A proline on the surface of SufE, an Fe-S metabolism protein from the Bacteroidota/Chlorobiota group, marked the site for a 71-residue helical minibinder. Nearby, a target helix presented leucines among acidic side chains. All structures and binding effects described here were computed predictions rather than measurements.

Target sequence: MKPIEDIAAPFQMMEPDMRLELLLEYTEKLPPLPERYAEMRDAGMAMVHECQSPVFLMPEVEQNGDTAGEKTVHVHADVPESAPTARAFTAILHEAFDGATPAQVRQAPDDLLDRLGLSGLLGMQRTQGLAAIYRRLRNEVARQSTAGESTAGQETARSSDGTAEA

Starting binder sequence: PSPAEILAMLARFHATKRELDAHLAENPELAAIPNDEDADPNAPGPVGRLNRIRRRLRQHIRAFLPILINF

This is the structural model for those sequences.
Amino acid sequence: MKPIEDIAAPFQMMEPDMRLELLLEYTEKLPPLPERYAEMRDAGMAMVHECQSPVFLMPEVEQNGDTAGEKTVHVHADVPESAPTARAFTAILHEAFDGATPAQVRQAPDDLLDRLGLSGLLGMQRTQGLAAIYRRLRNEVARQSTAGESTAGQETARSSDGTAEA
Amino acid sequence: PSPAEILAMLARFHATKRELDAHLAENPELAAIPNDEDADPNAPGPVGRLNRIRRRLRQHIRAFLPILINF
């Protein structure tokens, strides 16, 4: 797990066309999918359908912490080597969030692609596909982190935002 | 481009990147030299080799631009 600002800083220091060097380096940094997920991937489950390439993404929130905010996120994914953009970005998400807490994933910036300088470099369709990978990861982490919690967390949030939610 | 063409382009990039990493490992002082597009490819010794490797790496990276930006 590495702070997003530390991942983004090298991208921001390079000229736009040379940001591709950093992105291409990430194509080799996605760890292999654990064998326990291979049947799910082969069955076409947990796919990010917004991508033109088959992106399998299965984040796992491990219950190894003592409190709700200290659970550990594991990023499990598989992306074909022939899809270098999606594979590289998925590897960036793995570096940023594998070993993180759900709170850290939730607090991550919505505009990650802009911070990496990729939204201006890539075409709109590729940018939208990558944004979907990021959104799917964050949504699934949020879903799993709340699945083991009581309605007390839900009640607290509504009390603090009562007028905003009307 | 076809999946095979994309894989070939990646192989050239990664092979050249490994060559750069090996050269810097053998010559750690070269890491301080800026990656300058105008660097002399005919400079003597390890500096010239560094400049030639960096030039080839730039060519491989830029081969991806039409694929990523326009599609």

The starting binder, which served as the first lead, met the target through two helices. Helix 1 reached from the target's Pro84 to its acidic Glu25 and Glu28, while helix 3 covered the target's Leu20 and Leu24.

## Design 1: P3D and I6Q

Together, P3D and I6Q in helix 1 were predicted to strongly disfavor complex formation. Binder Pro3 had only grazed target Ser82, whereas Ile6 had rested against Ser82 and Pro84. The variant could not be placed reliably on the target. Losing a nonpolar partner for Pro84 was a plausible cause, although neither mutation was tested alone. Both were dropped.

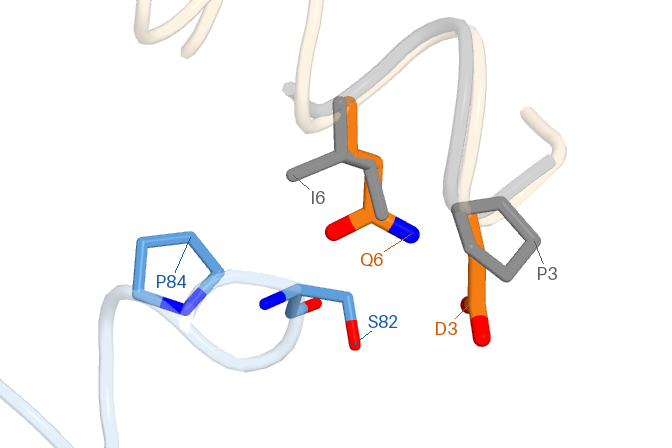
P3D and I6Q near target Ser82 and Pro84, with old side chains in gray, new ones in orange and target residues in blue. Each close-up shows one of several predicted models, with close polar atoms joined by dashes; the description keeps to bonds found in a majority of the models.

## Design 2: L57Y

In simulations of the complex, the L57Y variant was predicted to bind far less favorably than the current lead. Leu57, in binder helix 3, had made only slight contact with target Glu21, yet tyrosine left the complex without a dependable arrangement. The ring may have been too bulky, though so light a contact did not explain so large a loss. Leucine stayed.

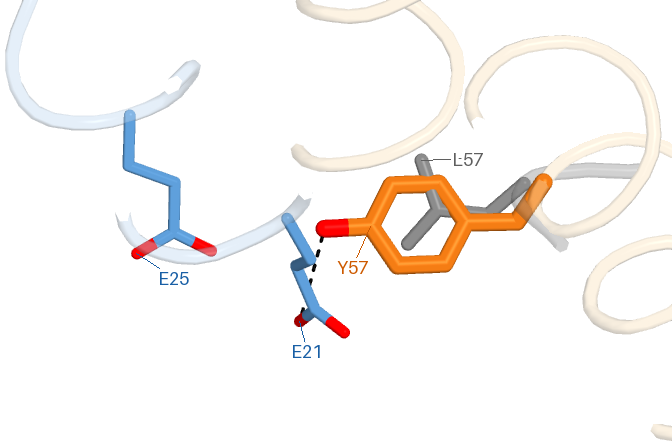
L57Y beside target Glu21 and Glu25.

## Design 3: K17T

With K17T in place, predicted binding fell. Lys17 in binder helix 1 had lain against target Glu25 and formed a salt bridge with it, while threonine scarcely reached that residue. The mutation removed length and charge at once, so this design alone could not show which mattered. Lysine was retained.

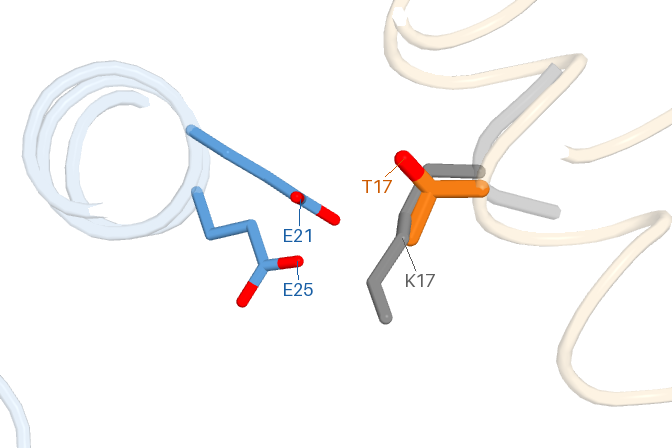
K17T with target Glu21 and Glu25.

## Design 4: F71Q

The computed effect of F71Q was to strengthen binding. In the binder's terminal loop, Phe71 had merely brushed target Gln125 and Arg126, whereas glutamine settled against Arg126. A flexible polar side chain probably suited this polar edge better than an aromatic ring. This design became the current lead.

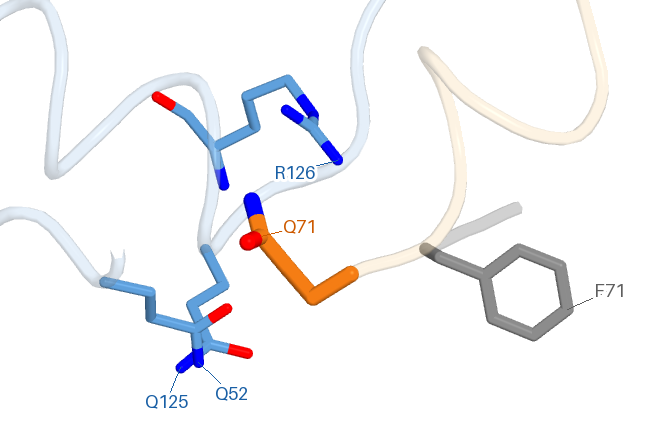
F71Q among target Gln52, Gln125 and Arg126.

## Design 5: I61V

I61V was predicted to leave complex formation essentially unaffected. Valine, one carbon smaller, preserved this helix 3 position's contacts with target Leu20 and Glu21. Elsewhere, binder Lys17 lost its salt bridge to Glu25 and binder Leu68 its backbone hydrogen bond to Arg126, at no evident net cost. The lead did not change.

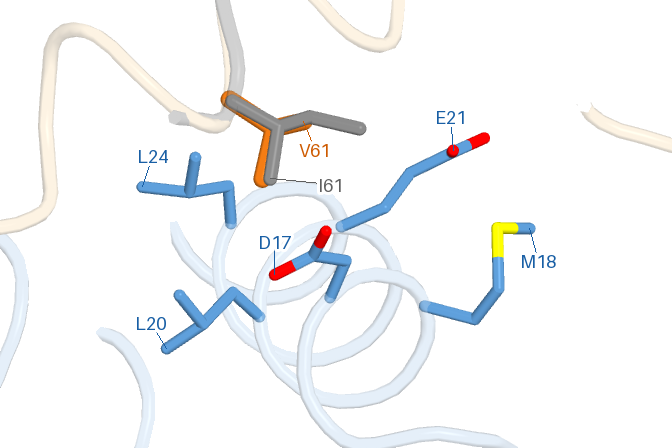
I61V facing target Asp17, Met18, Leu20, Glu21 and Leu24.

## Design 6: L10G

The L10G variant was modelled to bind much less favorably than the current lead and was discarded. Leu10 in binder helix 1 had leaned on target Pro84, while glycine made no lasting contact. Binder Ile67 and Leu68 gained contacts at Pro84 and Thr85, but Arg62 and Leu65 lost theirs with target Asp17 and Leu20. Glycine may have left a cavity and destabilized the helix, shifting the fit.

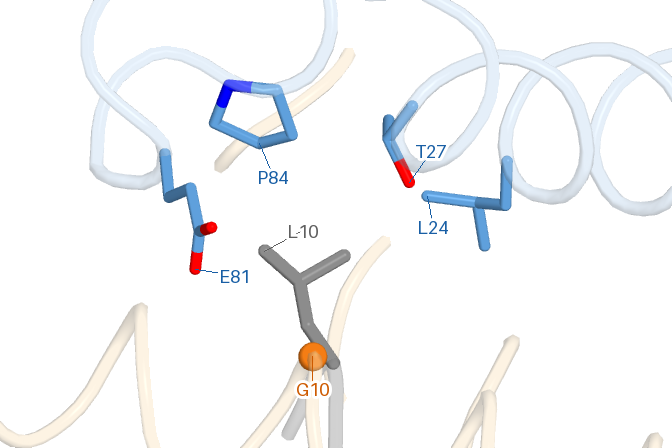
L10G near target Leu24, Thr27, Glu81 and Pro84.

## Design 7: L10Q and I61D

With L10Q and I61D in place, expected binding fell sharply, and no reliable bound structure emerged. Binder Leu10 had contacted target Pro84, and Ile61 had contacted target Leu20 and Glu21. Each helix thus lost a hydrophobic side chain, and aspartate may also have repelled Glu21. Their separate effects were unknown, and neither was kept.

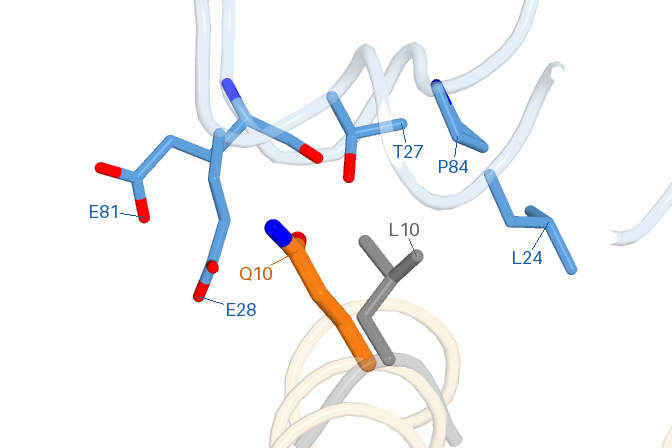
L10Q, overlaid on the earlier design's pose, with target Leu24, Thr27, Glu28, Glu81 and Pro84.

## Design 8: L7H and I69F

What L7H and I69F did to predicted binding was weaken it greatly. In binder helix 1, Leu7 had touched target Glu81 and Ser82, but histidine held only Glu81. In helix 3, Ile69 had shared a backbone-to-backbone hydrogen bond with target Gly123, which gave way to simple packing with phenylalanine. Either ring could have disturbed the fit against these target loops, and both were set aside.

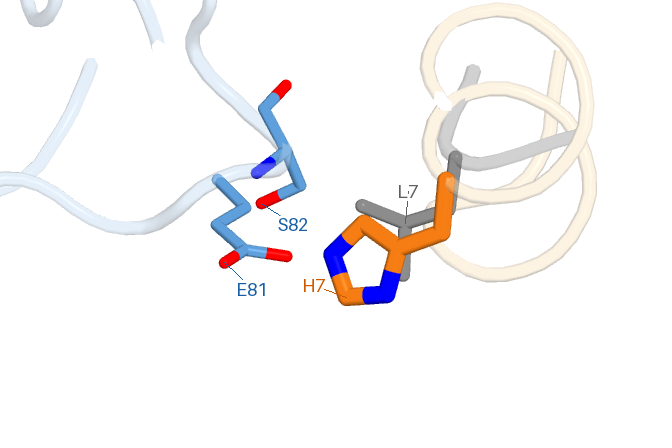
L7H next to target Glu81 and Ser82.

## Design 9: I6M and H14Y

The helix 1 pair I6M and H14Y strongly disfavored complex formation in the model. Methionine kept the contacts with target Ser82 and Pro84. Binder His14 had hydrogen-bonded to target Thr27 and Glu28; tyrosine still touched Glu28 but bonded only to Thr27. Binder Arg18 also lost its salt bridge to Glu28, and Phe13 its contact with target Glu25. Crowding by tyrosine was plausible, but methionine could have contributed. The lead stood.

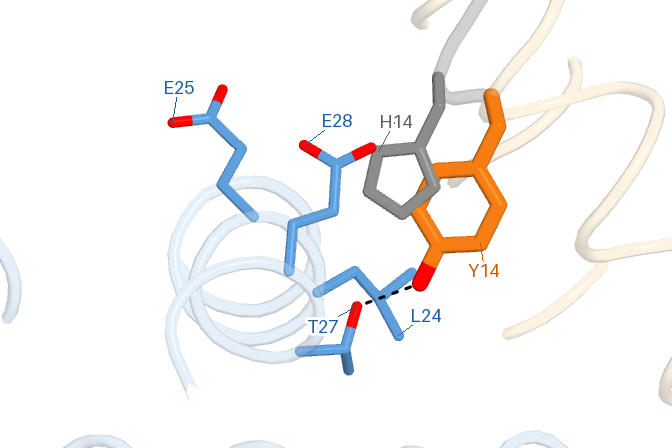
H14Y against target Leu24, Glu25, Thr27 and Glu28.

## Design 10: R62G

In simulations, the R62G variant was predicted to bind about as favorably as the current lead. Arg62 in binder helix 3 had supplied packing and a salt bridge to target Asp17, and glycine supplied neither. This ion pair apparently added little, as is common where water competes for the charges. The mutation was not carried forward.

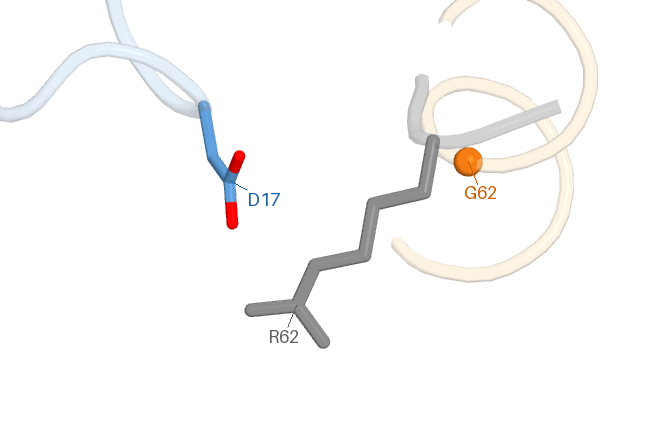
R62G opposite target Asp17.

## Design 11: R18V and R58L

With R18V and R58L in place, computed binding declined. Valine in binder helix 1 gave up Arg18's salt bridge to target Glu28. In helix 3, Arg58 had no persistent contact in the lead, while its leucine replacement reached target Asp17; binder Leu68 also gained target Leu122. The lost bridge, or reduced positive charge facing an acidic helix, may have outweighed the added packing. Both arginines stayed.

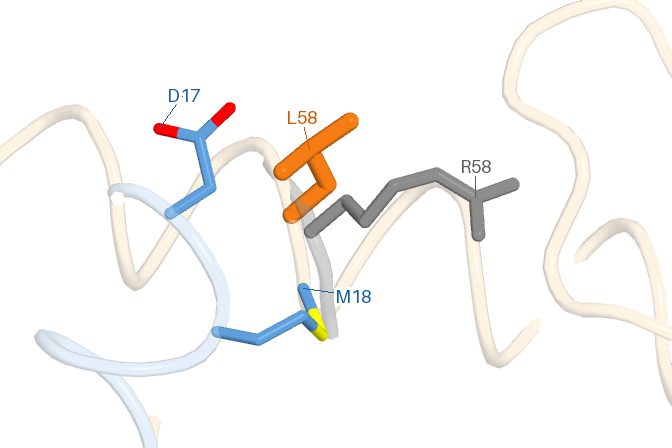
R58L near target Asp17 and Met18.

## Design 12: I61V and L65K

The predicted effect of I61V with L65K was to strengthen binding. In binder helix 3, Lys65 preserved the leucine's contact with target Leu20 and added a salt bridge to Asp17. Val61 kept target Glu21 but released Leu20, while binder Leu68 gained packing against Leu24 and Pro84 and a backbone hydrogen bond to Thr85.

Because I61V alone had been neutral in the same lead, L65K probably drove the gain, although cooperation remained possible. Lysine offered both a hydrocarbon stem for the target's leucine and a charged tip for its aspartate. Both mutations entered the current lead.

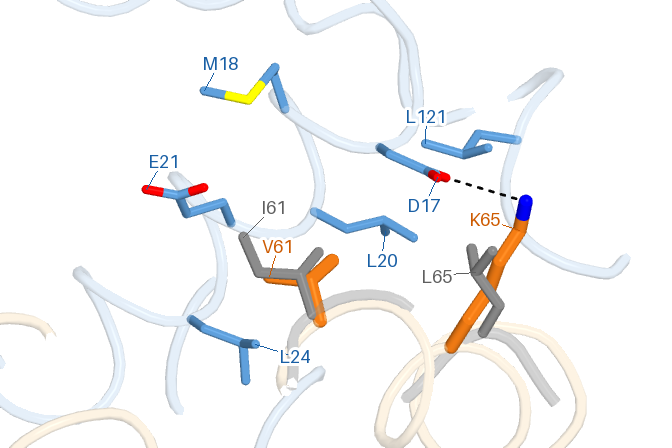
I61V and L65K with target Asp17, Met18, Leu20, Glu21, Leu24 and Leu121.

## Design 13: H14L

H14L was expected to leave complex formation about unchanged. Leucine lost the histidine's hydrogen bonds to target Thr27 and Glu28 but still lay against Glu28. Binder Asn35 picked up target Met18, and binder Leu68 stopped packing against Thr85. The hydrogen bonds at position 14 therefore seemed dispensable when a compact, neutral side chain filled the space. The lead kept histidine.

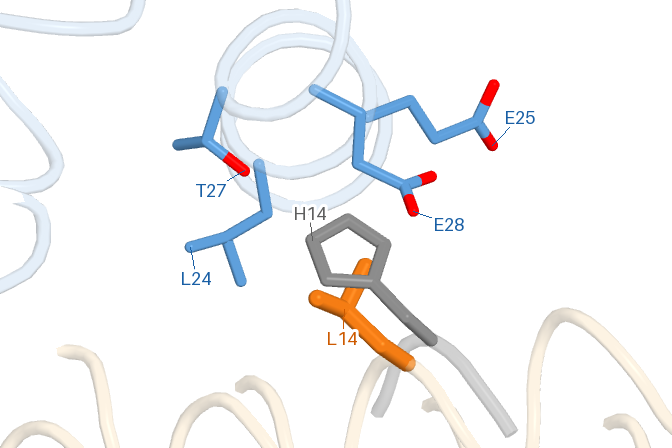
H14L beside target Leu24, Glu25, Thr27 and Glu28.

## Design 14: H14K

In simulations with the target, the H14K variant was predicted to bind less favorably than the current lead. Lysine touched target Glu28 and formed a salt bridge to Glu81, but the histidine's hydrogen bonds vanished, as did the bridges from binder Lys17 and Arg18 to Glu25 and Glu28. Since leucine had been tolerated, the likelier problem was an extra positive charge unsettling its basic neighbors. H14K was dropped.

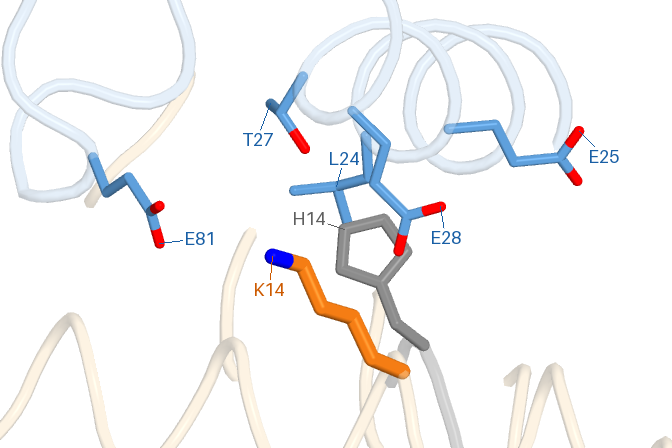
H14K among target Leu24, Glu25, Thr27, Glu28 and Glu81.

## Design 15: Q71E

With Q71E in place, predicted binding stayed roughly level. The binder's last residue kept its backbone hydrogen bond to target Arg126, now nestled against Ala83, Pro84 and Arg126, and hydrogen-bonded to the side chain and backbone of Thr85. These extra contacts brought no clear benefit, perhaps because stripping water from a carboxylate offset them. Glutamine remained.

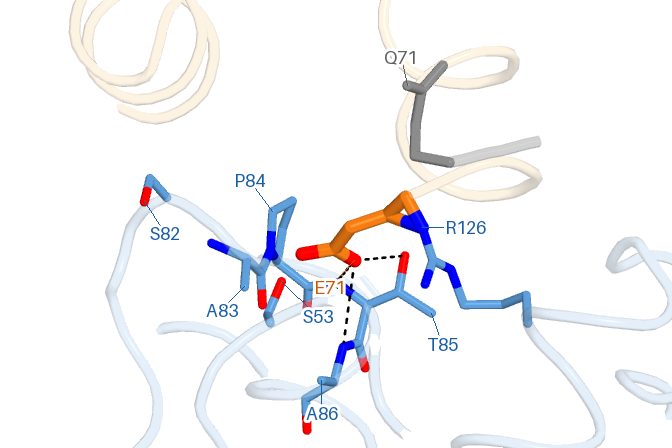
Q71E with target Ser53, Ser82, Ala83, Pro84, Thr85, Ala86 and Arg126.

## Design 16: K17M

K17M left modelled binding much as it was. Methionine lost the salt bridge to target Glu25 but still lay along that residue, and binder Val61 gained contact with Asp17. Set beside the poorer threonine variant, this suggested that reach and packing mattered more than charge at position 17. Lysine stayed in the lead.

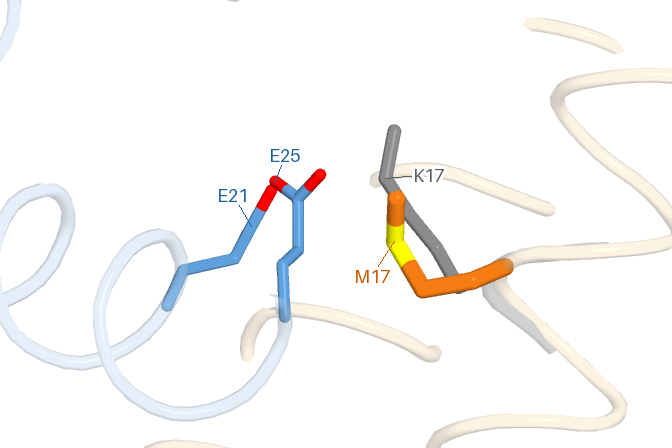
K17M near target Glu21 and Glu25.

## What the predictions favored

Design 12, carrying I61V, L65K and F71Q, was the best overall. It was predicted to bind far better than the start, with a confidently modelled interface.

Final binder sequence: PSPAEILAMLARFHATKRELDAHLAENPELAAIPNDEDADPNAPGPVGRLNRIRRRLRQHVRAFKPILINQ

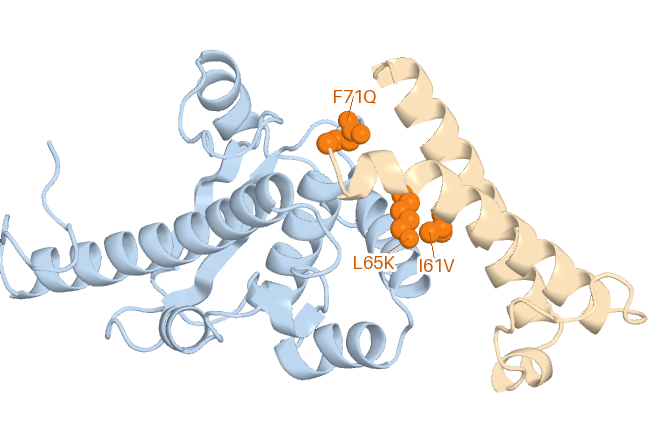
The whole final complex, with the target in pale blue, the binder in pale orange and side chains differing from the start as orange spheres.

On binder helix 1, the predictions favored nonpolar Ile6 and Leu7 against the target's Glu81 to Pro84 stretch, along with Leu10, although its direct contact did not persist in the final model. Phe13 covered target Leu24. Position 14 accepted histidine or leucine, position 17 a long side chain against target Glu25, and Arg18 paired with target Glu28.

On helix 3, they favored leucine at 57, isoleucine or valine at 61, and lysine at 65 spanning target Leu20 and Asp17. Binder Phe64 and Leu68, never varied, covered the hydrophobic patch, while the backbones of Ile67 and Ile69 bonded to target Arg126 and Gly123. Glutamine or glutamate suited the binder's terminus, and Arg62 was dispensable.

The predictions argued against glycine at 10, lysine at 14, threonine at 17 and tyrosine at 57. With less certainty, because the mutations came in pairs, they also discouraged polar replacements at 6, 10 and 61, bulkier rings at 7, 14 and 69, and removing the arginines at 18 and 58 together.